# Mutating a nanobody against a bacterial CRISPR-associated protein

The starting design is a 126-residue nanobody that rests all three binding loops, CDR1 to CDR3, on helices and loops of a bacterial CRISPR-associated protein.

Target: MPKPHTLLCTIGTSLFHPNLSKLKDATRDPTLAALAQAYGLIDWQKVAELLHELEPTDRLCGAEINSVTDLLKQGFIERVHLHLLHSDTDDGQAIAKILQFYFKADGWQVTPHRVEGLRDDDPRAFRTHGLRNLAKIFGERVRETGAGFCAINATGGYKAQIAIAVLMGQALDIPVYYKHERFDAIIPFPPMPVALDFSIWQRASGMFMVLGKGEVVPWEQYREDWDERFETLINREEIDGND

Starting nanobody: DVQLVESGGGLVQAGGSLRLSCAASGFTFSKKAMYWGRQAPGKGREWVSGILGSGSTTAYASSVKGRFTISRDNAKNTLYLQMNNLKPEDTALYYCVKRTYISYDDPDELSDNDYWGQGTQVTVSS

A model of the two together, with the target as the first chain:
């Protein structure tokens, strides 16, 4: 079986928080001193260059660099195309830009995607728009490339993103990987024979086609069903609540 | 695998000079910061100097600043330490170091889990 060559990677914030934002200014270490300066000057290309001074397994590089490196080293994927699915925040965009510089220098083709609504300062938009848009981007990218060539790296991002990534991997019949920081190991979630209901997605696709023809359709009906199903599934991956 | 092999140590009189070398292999040398550490008899390991992969930035412990010069030749995968005006307190086993982890809480501390060479002995007589 050929290895996946297209990796869909969710992006978290650990590279900035706590990593780069907490660096000491008066350190003797030349790499950390240069990183602190570049971060403070918002020189994202320089940050990426300096991160290459570190071992890619150094926790300071962040979960995304750590996990993509381990996936390659363990032979789960081939280095061709990396999709960076980042939060709808200034930090998310900046981290994605740093990772784009980093991985392009490492031989990847890199495509960043801003996930509209995926932000931690608006819980309502997060549950209703952010997670839905994340799933939509997964579906669109896998459809464009072909499921046999895709994998998801769910290591970075909010806990709810991991749940959505696992569910989408099952639905799209593609592997999902997660690097556990405490165990320092890649945890694969291979597709399982579990039935998922795609009727919401199919109806939404039909609604877009109908709306393109100028007809009015009650989108709120499909959106509310979608949100309720995701909120139910997400509760198993989150602390008690309606996340 | 990472291999670091130091050379150039020896016995020297106080005020003298030595140049240490470290041959590196098993990683992309030109893209990695490199370090010198030392361990004096009966003491713990001490950070001495560091240099970025490009060679553009160097740092030194206060005890050696102005006397020691770290450099690298990326074409030869070799790290150097030029030690001038040597003092008896510089007597130590000198190690070439490649770091595996840099803690933001203790960034100047070299770790037992870093990659260390076998070391080269420098002995400075009075």
């Amino acid at each position: 079986m050929p290895k996946p060559h297209t990796l869909l990677c969710t992006i978290g914030t650990s590279l900035f928080h706590p990593n780069l934002s907490k660096l000491k200014d008066a350190t003797r270490d030349p790499t950390l001193a240069a990183l602190a300066q570049a971060y403070g000057l918002i020189d994202w290309q320089k940050v990426a260059e300096l991160l290459h001074e570190l071992e890619p397994t150094d926790r300071l590089c962040g979960a995304e660099i750590n996990s993509v490196t381990d996936l390659l080293k363990q032979g789960f994927i081939e280095r061709v195309h990396l999709h960076l699915l980042h939060s709808d925040t200034d930090d998310g965009q900046a981290i994605a830009k740093i990772l784009q510089f980093y991985f392009k220098a490492d031989g990847w083709q890199v495509t960043p995607h801003r996930v509209e609504g995926l932000r931690d300062d608006d819980p309502r938009a997060f549950r209703t728009h952010g997670l839905r848009n994340l799933a939509k981007i997964f579906g669109e990218r896998v459809r464009e490339t072909g499921a046999g060539f895709c994998a998801i790296n769910a290591t970075g991002g909010y806990k709810a993103q991991i749940a959505i990534a696992v569910l989408m991997g099952q639905a799209l019949d593609i592997p999902v990987y997660y690097k556990h920081e405490r165990f320092d190991a890649i945890i694969p979630f291979p597709p399982m024979p579990v039935a998922l209901d795609f009727s919401i997605w199919q109806r939404a696709s039909g609604m877009f086609m109908v709306l393109g023809k100028g007809e009015v359709v009650p989108w709120e009906q499909y959106r509310e069903d979608w949100d309720e199903r995701f909120e139910t599934l997400i509760n198993r991956e989150e602390i008690d609540g309606n996340d | 695998d990472v291999q670091l092999v130091e050379s150039g140590g020896g016995l020297v009189q106080a005020g003298g000079s030595l140049r240490l070398s470290c041959a590196a292999s098993g990683f992309t040398f030109s893209k990695k910061a490199m370090y010198w550490g030392r361990q004096a008899p009966g003491k713990g390991r001490e950070w001495v100097s560091g240099i970025l992969g490009s060679g553009s930035t160097t740092a030194y412990a206060s005890s050696v600043k102005g006397r020691f010069t770290i450099s690298r030749d990326n074409a030869k995968n070799t790290l150097y330490l030029q030690m001038n005006n040597l003092k008896p307190e510089d007597t130590a086993l000198y190690y070439c170091v490649k770091r595996t982890y840099i803690s933001y809480d203790d960034p100047d501390e070299l770790s037992d889990n870093d990659y260390w060479g076998q070391g080269t002995q420098v002995t400075v007589s009075s």

Structures and outcomes alike are computed, not measured, with each effect coming from a comparison of predicted interfaces. Numbering runs sequentially along each chain, not by an antibody scheme.

The binder's Lys98, Arg99 and Asp108 form salt bridges with target Glu55, Asp29 and Arg28, respectively, while its Leu52 and Ile102 supply nonpolar contacts. Every step mutates the running best nanobody, initially this design.

## Glycine 53 to leucine, tyrosine 104 to arginine

What do a bulkier CDR2 and a more positive CDR3 bring? Predicted affinity falls sharply. Gly53 had hydrogen-bonded through its backbone to target Glu53, and Tyr104 lay against target Lys22. The mutant cannot be placed reliably, so its contacts offer no explanation.

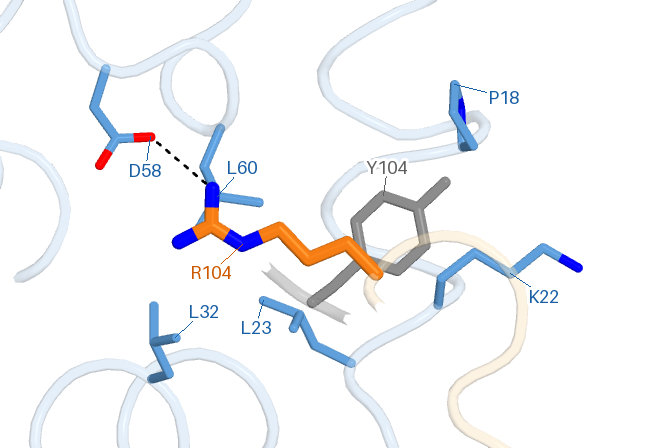
Tyrosine 104 to arginine near target Lys22 and Leu23, with the old side chain gray, the new one orange and target residues blue. These views use one predicted model apiece and draw its polar contacts as dashes; a bond that most other predictions lack is treated as absent in the text.

## Glycine 53 to aspartate, serine 103 to glutamine

How do these larger polar residues fare? They come out far behind in the prediction. Ser103 only grazed target Leu32. No dependable structure emerges, but aspartate might repel target Glu53.

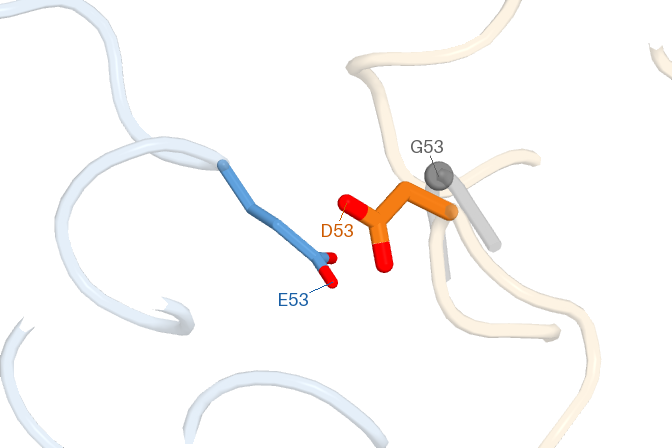
Glycine 53 to aspartate beside target Glu53.

## Alanine 33 to asparagine, aspartate 105 to tyrosine

Do larger residues suit these CDR1 and CDR3 sites? The pair is predicted to be very harmful. The originals made backbone hydrogen bonds to target Glu53 and Lys24, respectively. The mutant's placement is uncertain, leaving the cause open.

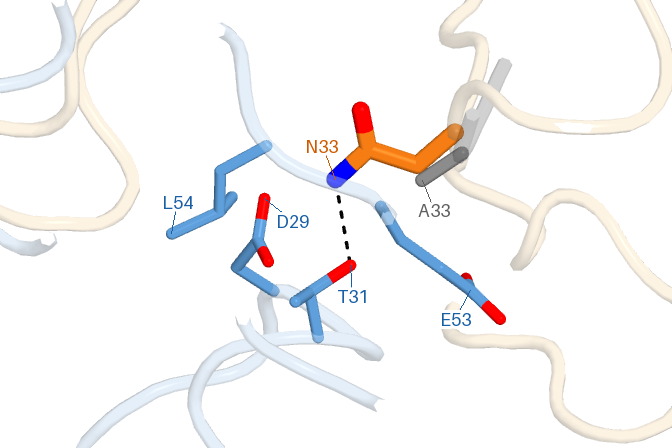
Alanine 33 to asparagine near target Thr31 and Glu53.

## Lysine 98 to glutamate, tyrosine 104 to phenylalanine

What if CDR3 reverses a charge and drops a hydroxyl? Predicted affinity falls steeply. No trustworthy arrangement is found, though replacing the salt bridge to target Glu55 with two facing acids is a plausible cause.

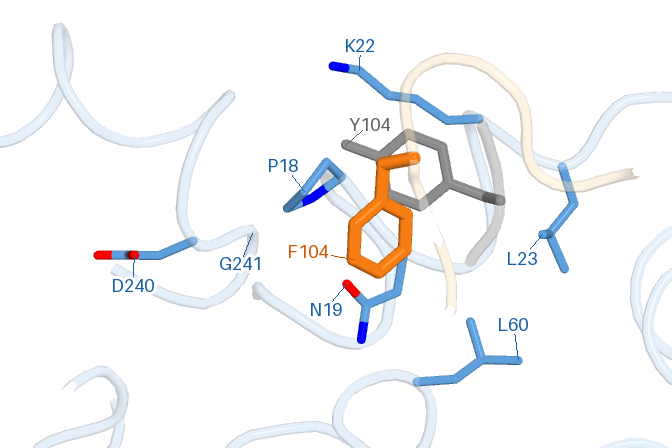
Tyrosine 104 to phenylalanine near target Asn19, Lys22 and Leu23.

## Threonine 57 to glycine, tyrosine 104 to isoleucine

What comes of smaller residues in CDR2 and CDR3? Predicted affinity rises, and both mutations join the running best. Where tyrosine leaned on target Lys22, Ile104 also reaches target Asn19, Leu23 and Leu60. Gly57 largely gives up contact with target Pro30. Isoleucine's fit against the leucines may explain the gain, though neither mutation is tested alone.

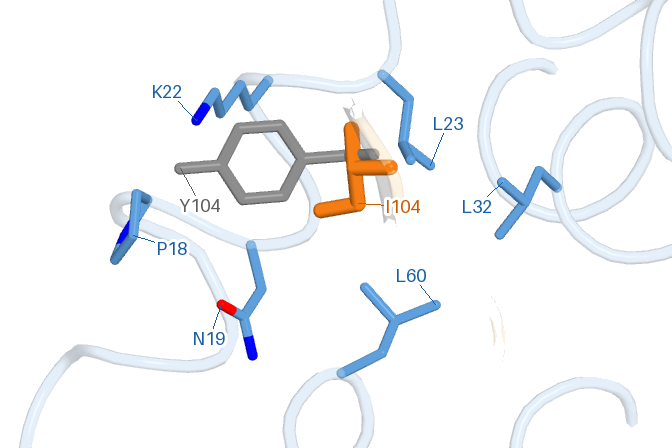
Tyrosine 104 to isoleucine among target Asn19, Lys22, Leu23 and Leu60.

## Threonine 100 to leucine, isoleucine 104 to tyrosine

How does tyrosine fare alongside a new leucine? This design lands far behind the running best in the prediction. Position 100 still skims target Glu55 and Asp58. Tyr104 hydrogen-bonds to target Asn19 but loses target Lys22 and Leu23, suggesting that the bond cannot replace the packing.

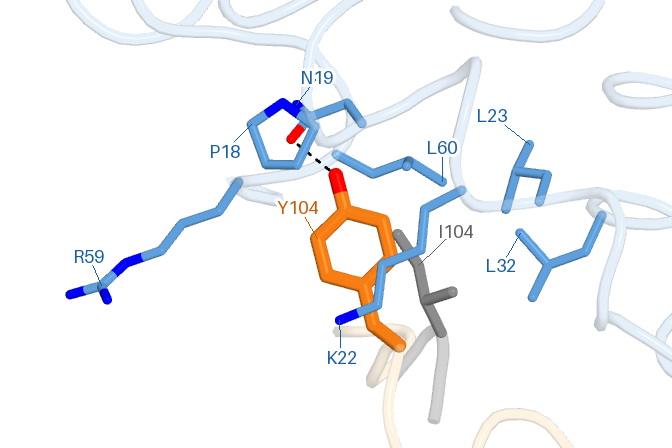
Isoleucine 104 to tyrosine near target Asn19, Leu23 and Leu60.

## Lysine 32 to histidine, threonine 58 to phenylalanine

Do rings suit these CDR1 and CDR2 positions? Predicted affinity falls a long way. Lys32 bonded to the backbone of target His52 and Leu54 and paired with target Glu55. Shorter, mostly neutral histidine bonds only to the backbone of target Glu53. Position 58 stays peripheral, so losing lysine probably matters more.

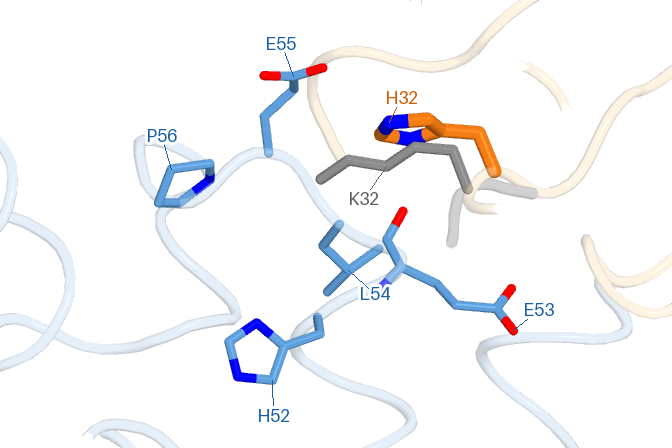
Lysine 32 to histidine beside target His52 through Pro56.

## Tyrosine 35 to histidine

What does a smaller ring do here in CDR1? It is predicted to be harmful. Tyrosine pressed against target Asp29 and hydrogen-bonded to it, whereas histidine seems too short to do either. Binder Lys32 also loses its salt bridge.

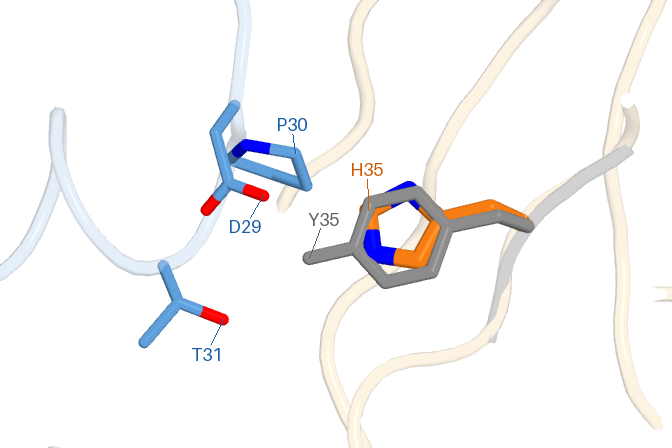
Tyrosine 35 to histidine near target Asp29, Pro30 and Thr31.

## Tyrosine 101 to leucine

Does a nonpolar chain suit this CDR3 site? Leucine comes out behind in the prediction. Both residues rest against target Asp58, and the contacts do not explain the decline.

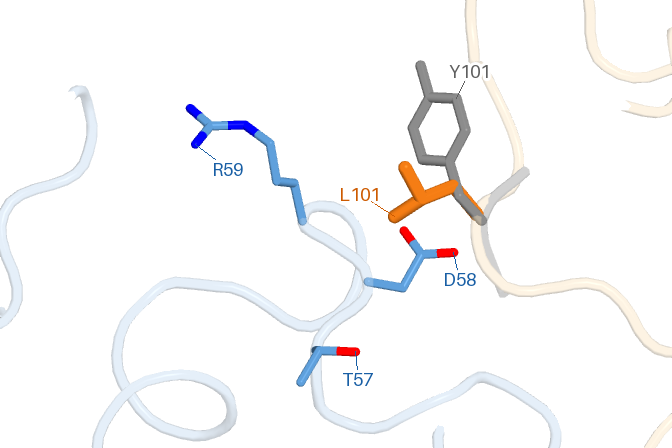
Tyrosine 101 to leucine beside target Thr57, Asp58 and Arg59.

## Glycine 53 to histidine, proline 107 to tyrosine

What follows when CDR2 and CDR3 each gain an aromatic ring? Predicted affinity falls heavily. His53 adds a hydrogen bond to target Glu53, and Tyr107, unlike the loosely touching proline, settles against target Leu23, Thr27 and Leu32. However, binder Asp108 loses its salt bridge and both Ile102 and Ile104 lose some packing, so the added bulk may displace neighbours.

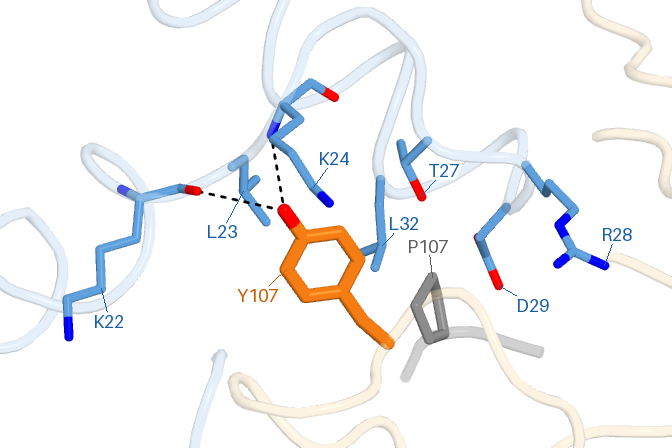
Proline 107 to tyrosine near target Leu23, Thr27 and Leu32.

## Threonine 100 to tyrosine, aspartate 105 to tyrosine

What do two more tyrosines in CDR3 offer? The prediction puts them behind. Both sites were marginal contacts, and neither ring finds a firm hold. Binder Lys32 loses its salt bridge to target Glu55, which may contribute.

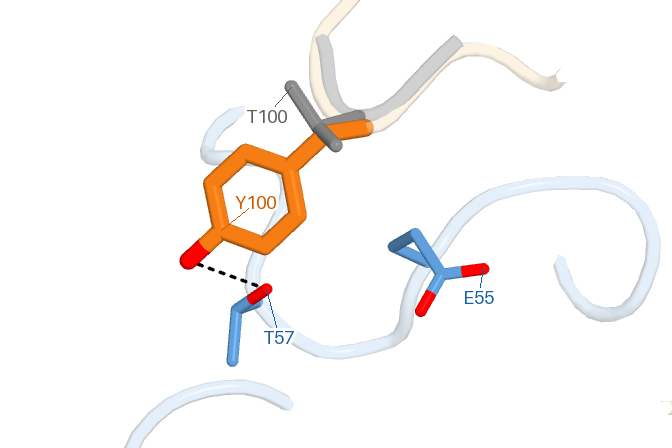
Threonine 100 to tyrosine near target Glu55 and Thr57.

## Isoleucine 102 to serine, isoleucine 104 to leucine

What happens when both isoleucines change? Predicted affinity falls sharply. Ser102 gains a hydrogen bond to target Asp58 and contact with target Leu60, but abandons target Asp29, Leu32 and Leu54. Leu104 loses target Lys22. Uncovering nonpolar surface is a likely cost.

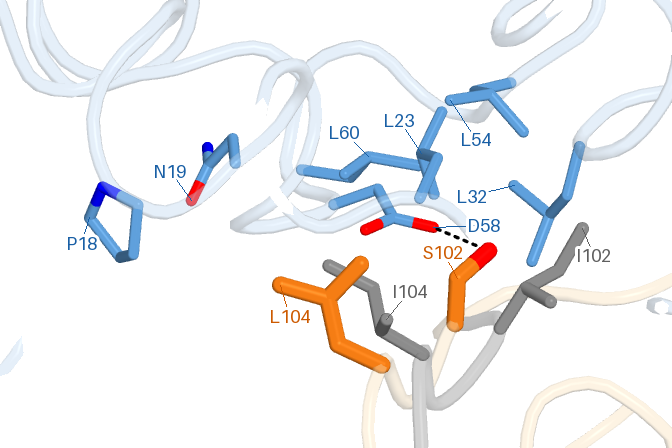
Isoleucine 102 to serine and isoleucine 104 to leucine among target Leu23, Leu32, Leu54 and Leu60.

## Leucine 52 to aspartate, threonine 100 to arginine

How are two new charges received? They are predicted to be very harmful. Leu52 in CDR2 covered target Pro30 and Thr31, where burying an acid could be costly. Without a reliable structure, that remains conjecture.

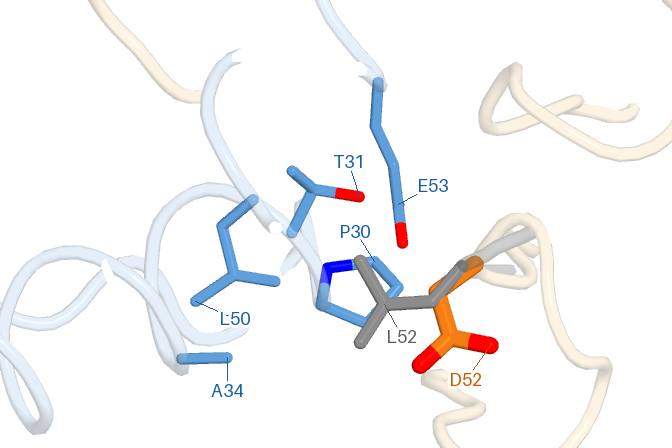
Leucine 52 to aspartate near target Pro30, Thr31 and Glu53.

## Tyrosine 101 to glutamate

Does an acid suit this position? It is predicted to be helpful and enters the running best. Glu101 keeps tyrosine's contact with target Asp58 and adds target Arg59. The arginine's positive charge may offset repulsion between the acids, although no salt bridge appears.

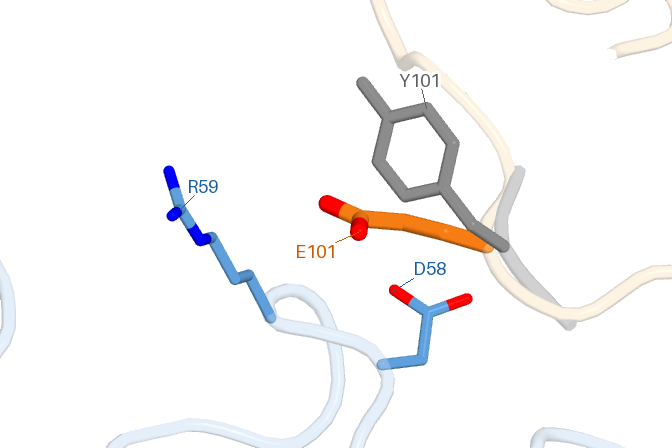
Tyrosine 101 to glutamate beside target Asp58 and Arg59.

## Glutamate 101 to phenylalanine, isoleucine 102 to serine

What if these neighbours trade polar and nonpolar character? The design comes out far behind in the prediction. Phe101 loses target Arg59 and merely brushes target Asp58. Ser102 again gives up target Leu32 and Leu54, so both mutations may contribute.

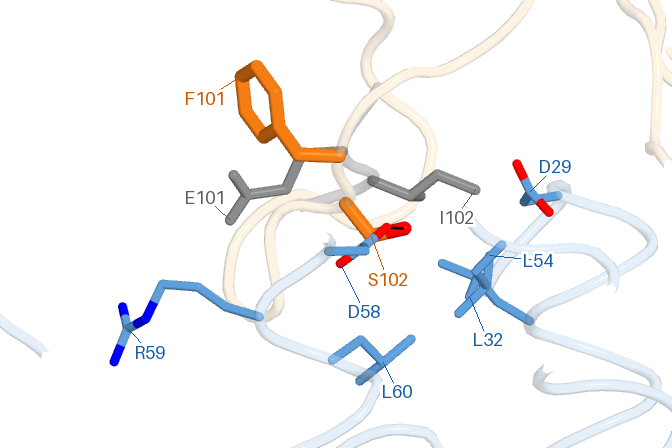
Glutamate 101 to phenylalanine and isoleucine 102 to serine near target Leu32, Leu54, Asp58 and Arg59.

## Glycine 53 to serine, alanine 59 to glutamate

What do a hydroxyl and an acid do in CDR2? Predicted affinity rises, and both mutations are kept. Ser53 retains the backbone hydrogen bond to target Glu53 and adds one from its side chain. Glu59 lies against target Arg28 and Pro30, which alanine scarcely reached. Either mutation could account for the gain.

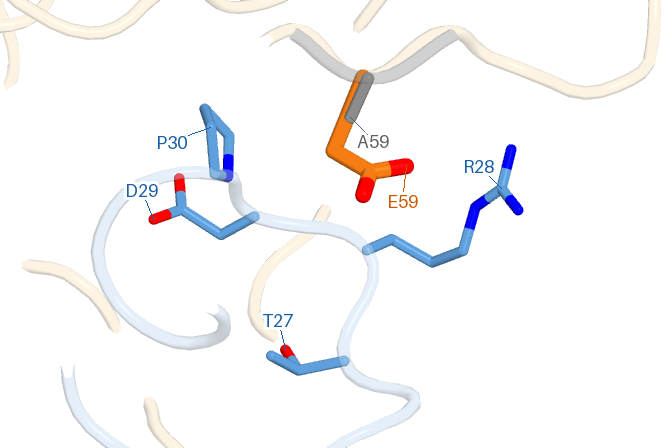
Alanine 59 to glutamate near target Arg28 and Pro30.

## What this target wants

The overall best design carries Ser53, Gly57, Glu59, Glu101 and Ile104, and comes out far ahead of the start in the prediction.

Final nanobody: DVQLVESGGGLVQAGGSLRLSCAASGFTFSKKAMYWGRQAPGKGREWVSGILSSGSGTEYASSVKGRFTISRDNAKNTLYLQMNNLKPEDTALYYCVKRTEISIDDPDELSDNDYWGQGTQVTVSS

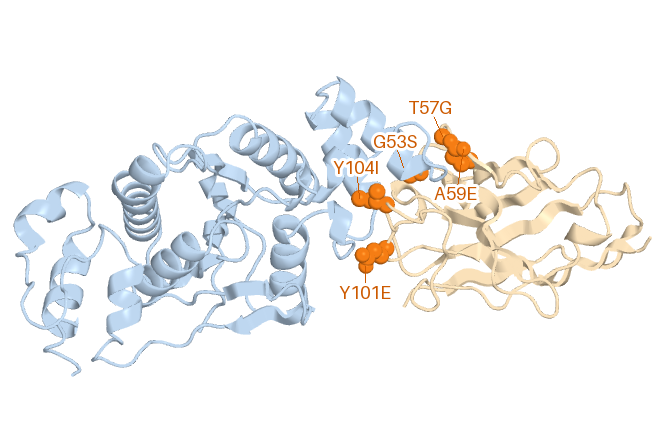
The final complex, with the target pale blue, the binder pale orange and mutated side chains as orange spheres.

The predictions favor polar partners for the target's acids: binder Lys32 and Lys98 for target Glu55, and binder Tyr35 and Arg99 for target Asp29. They also favor branched nonpolar side chains, with binder Leu52 over target Pro30, and binder Ile102 and Ile104 against the target's leucines. Glutamate suits binder position 101, while a small serine at 53 and glutamate at 59 are favored together.

The predictions disfavor histidine at binder position 35 and leucine at 101. Paired mutations also argue, less directly, against residues larger than serine at 53, aromatic rings at 104, serine at 102, and replacing Lys32, Leu52 or Lys98. Above all, they discourage adding a hydrogen bond at the expense of existing packing or a salt bridge.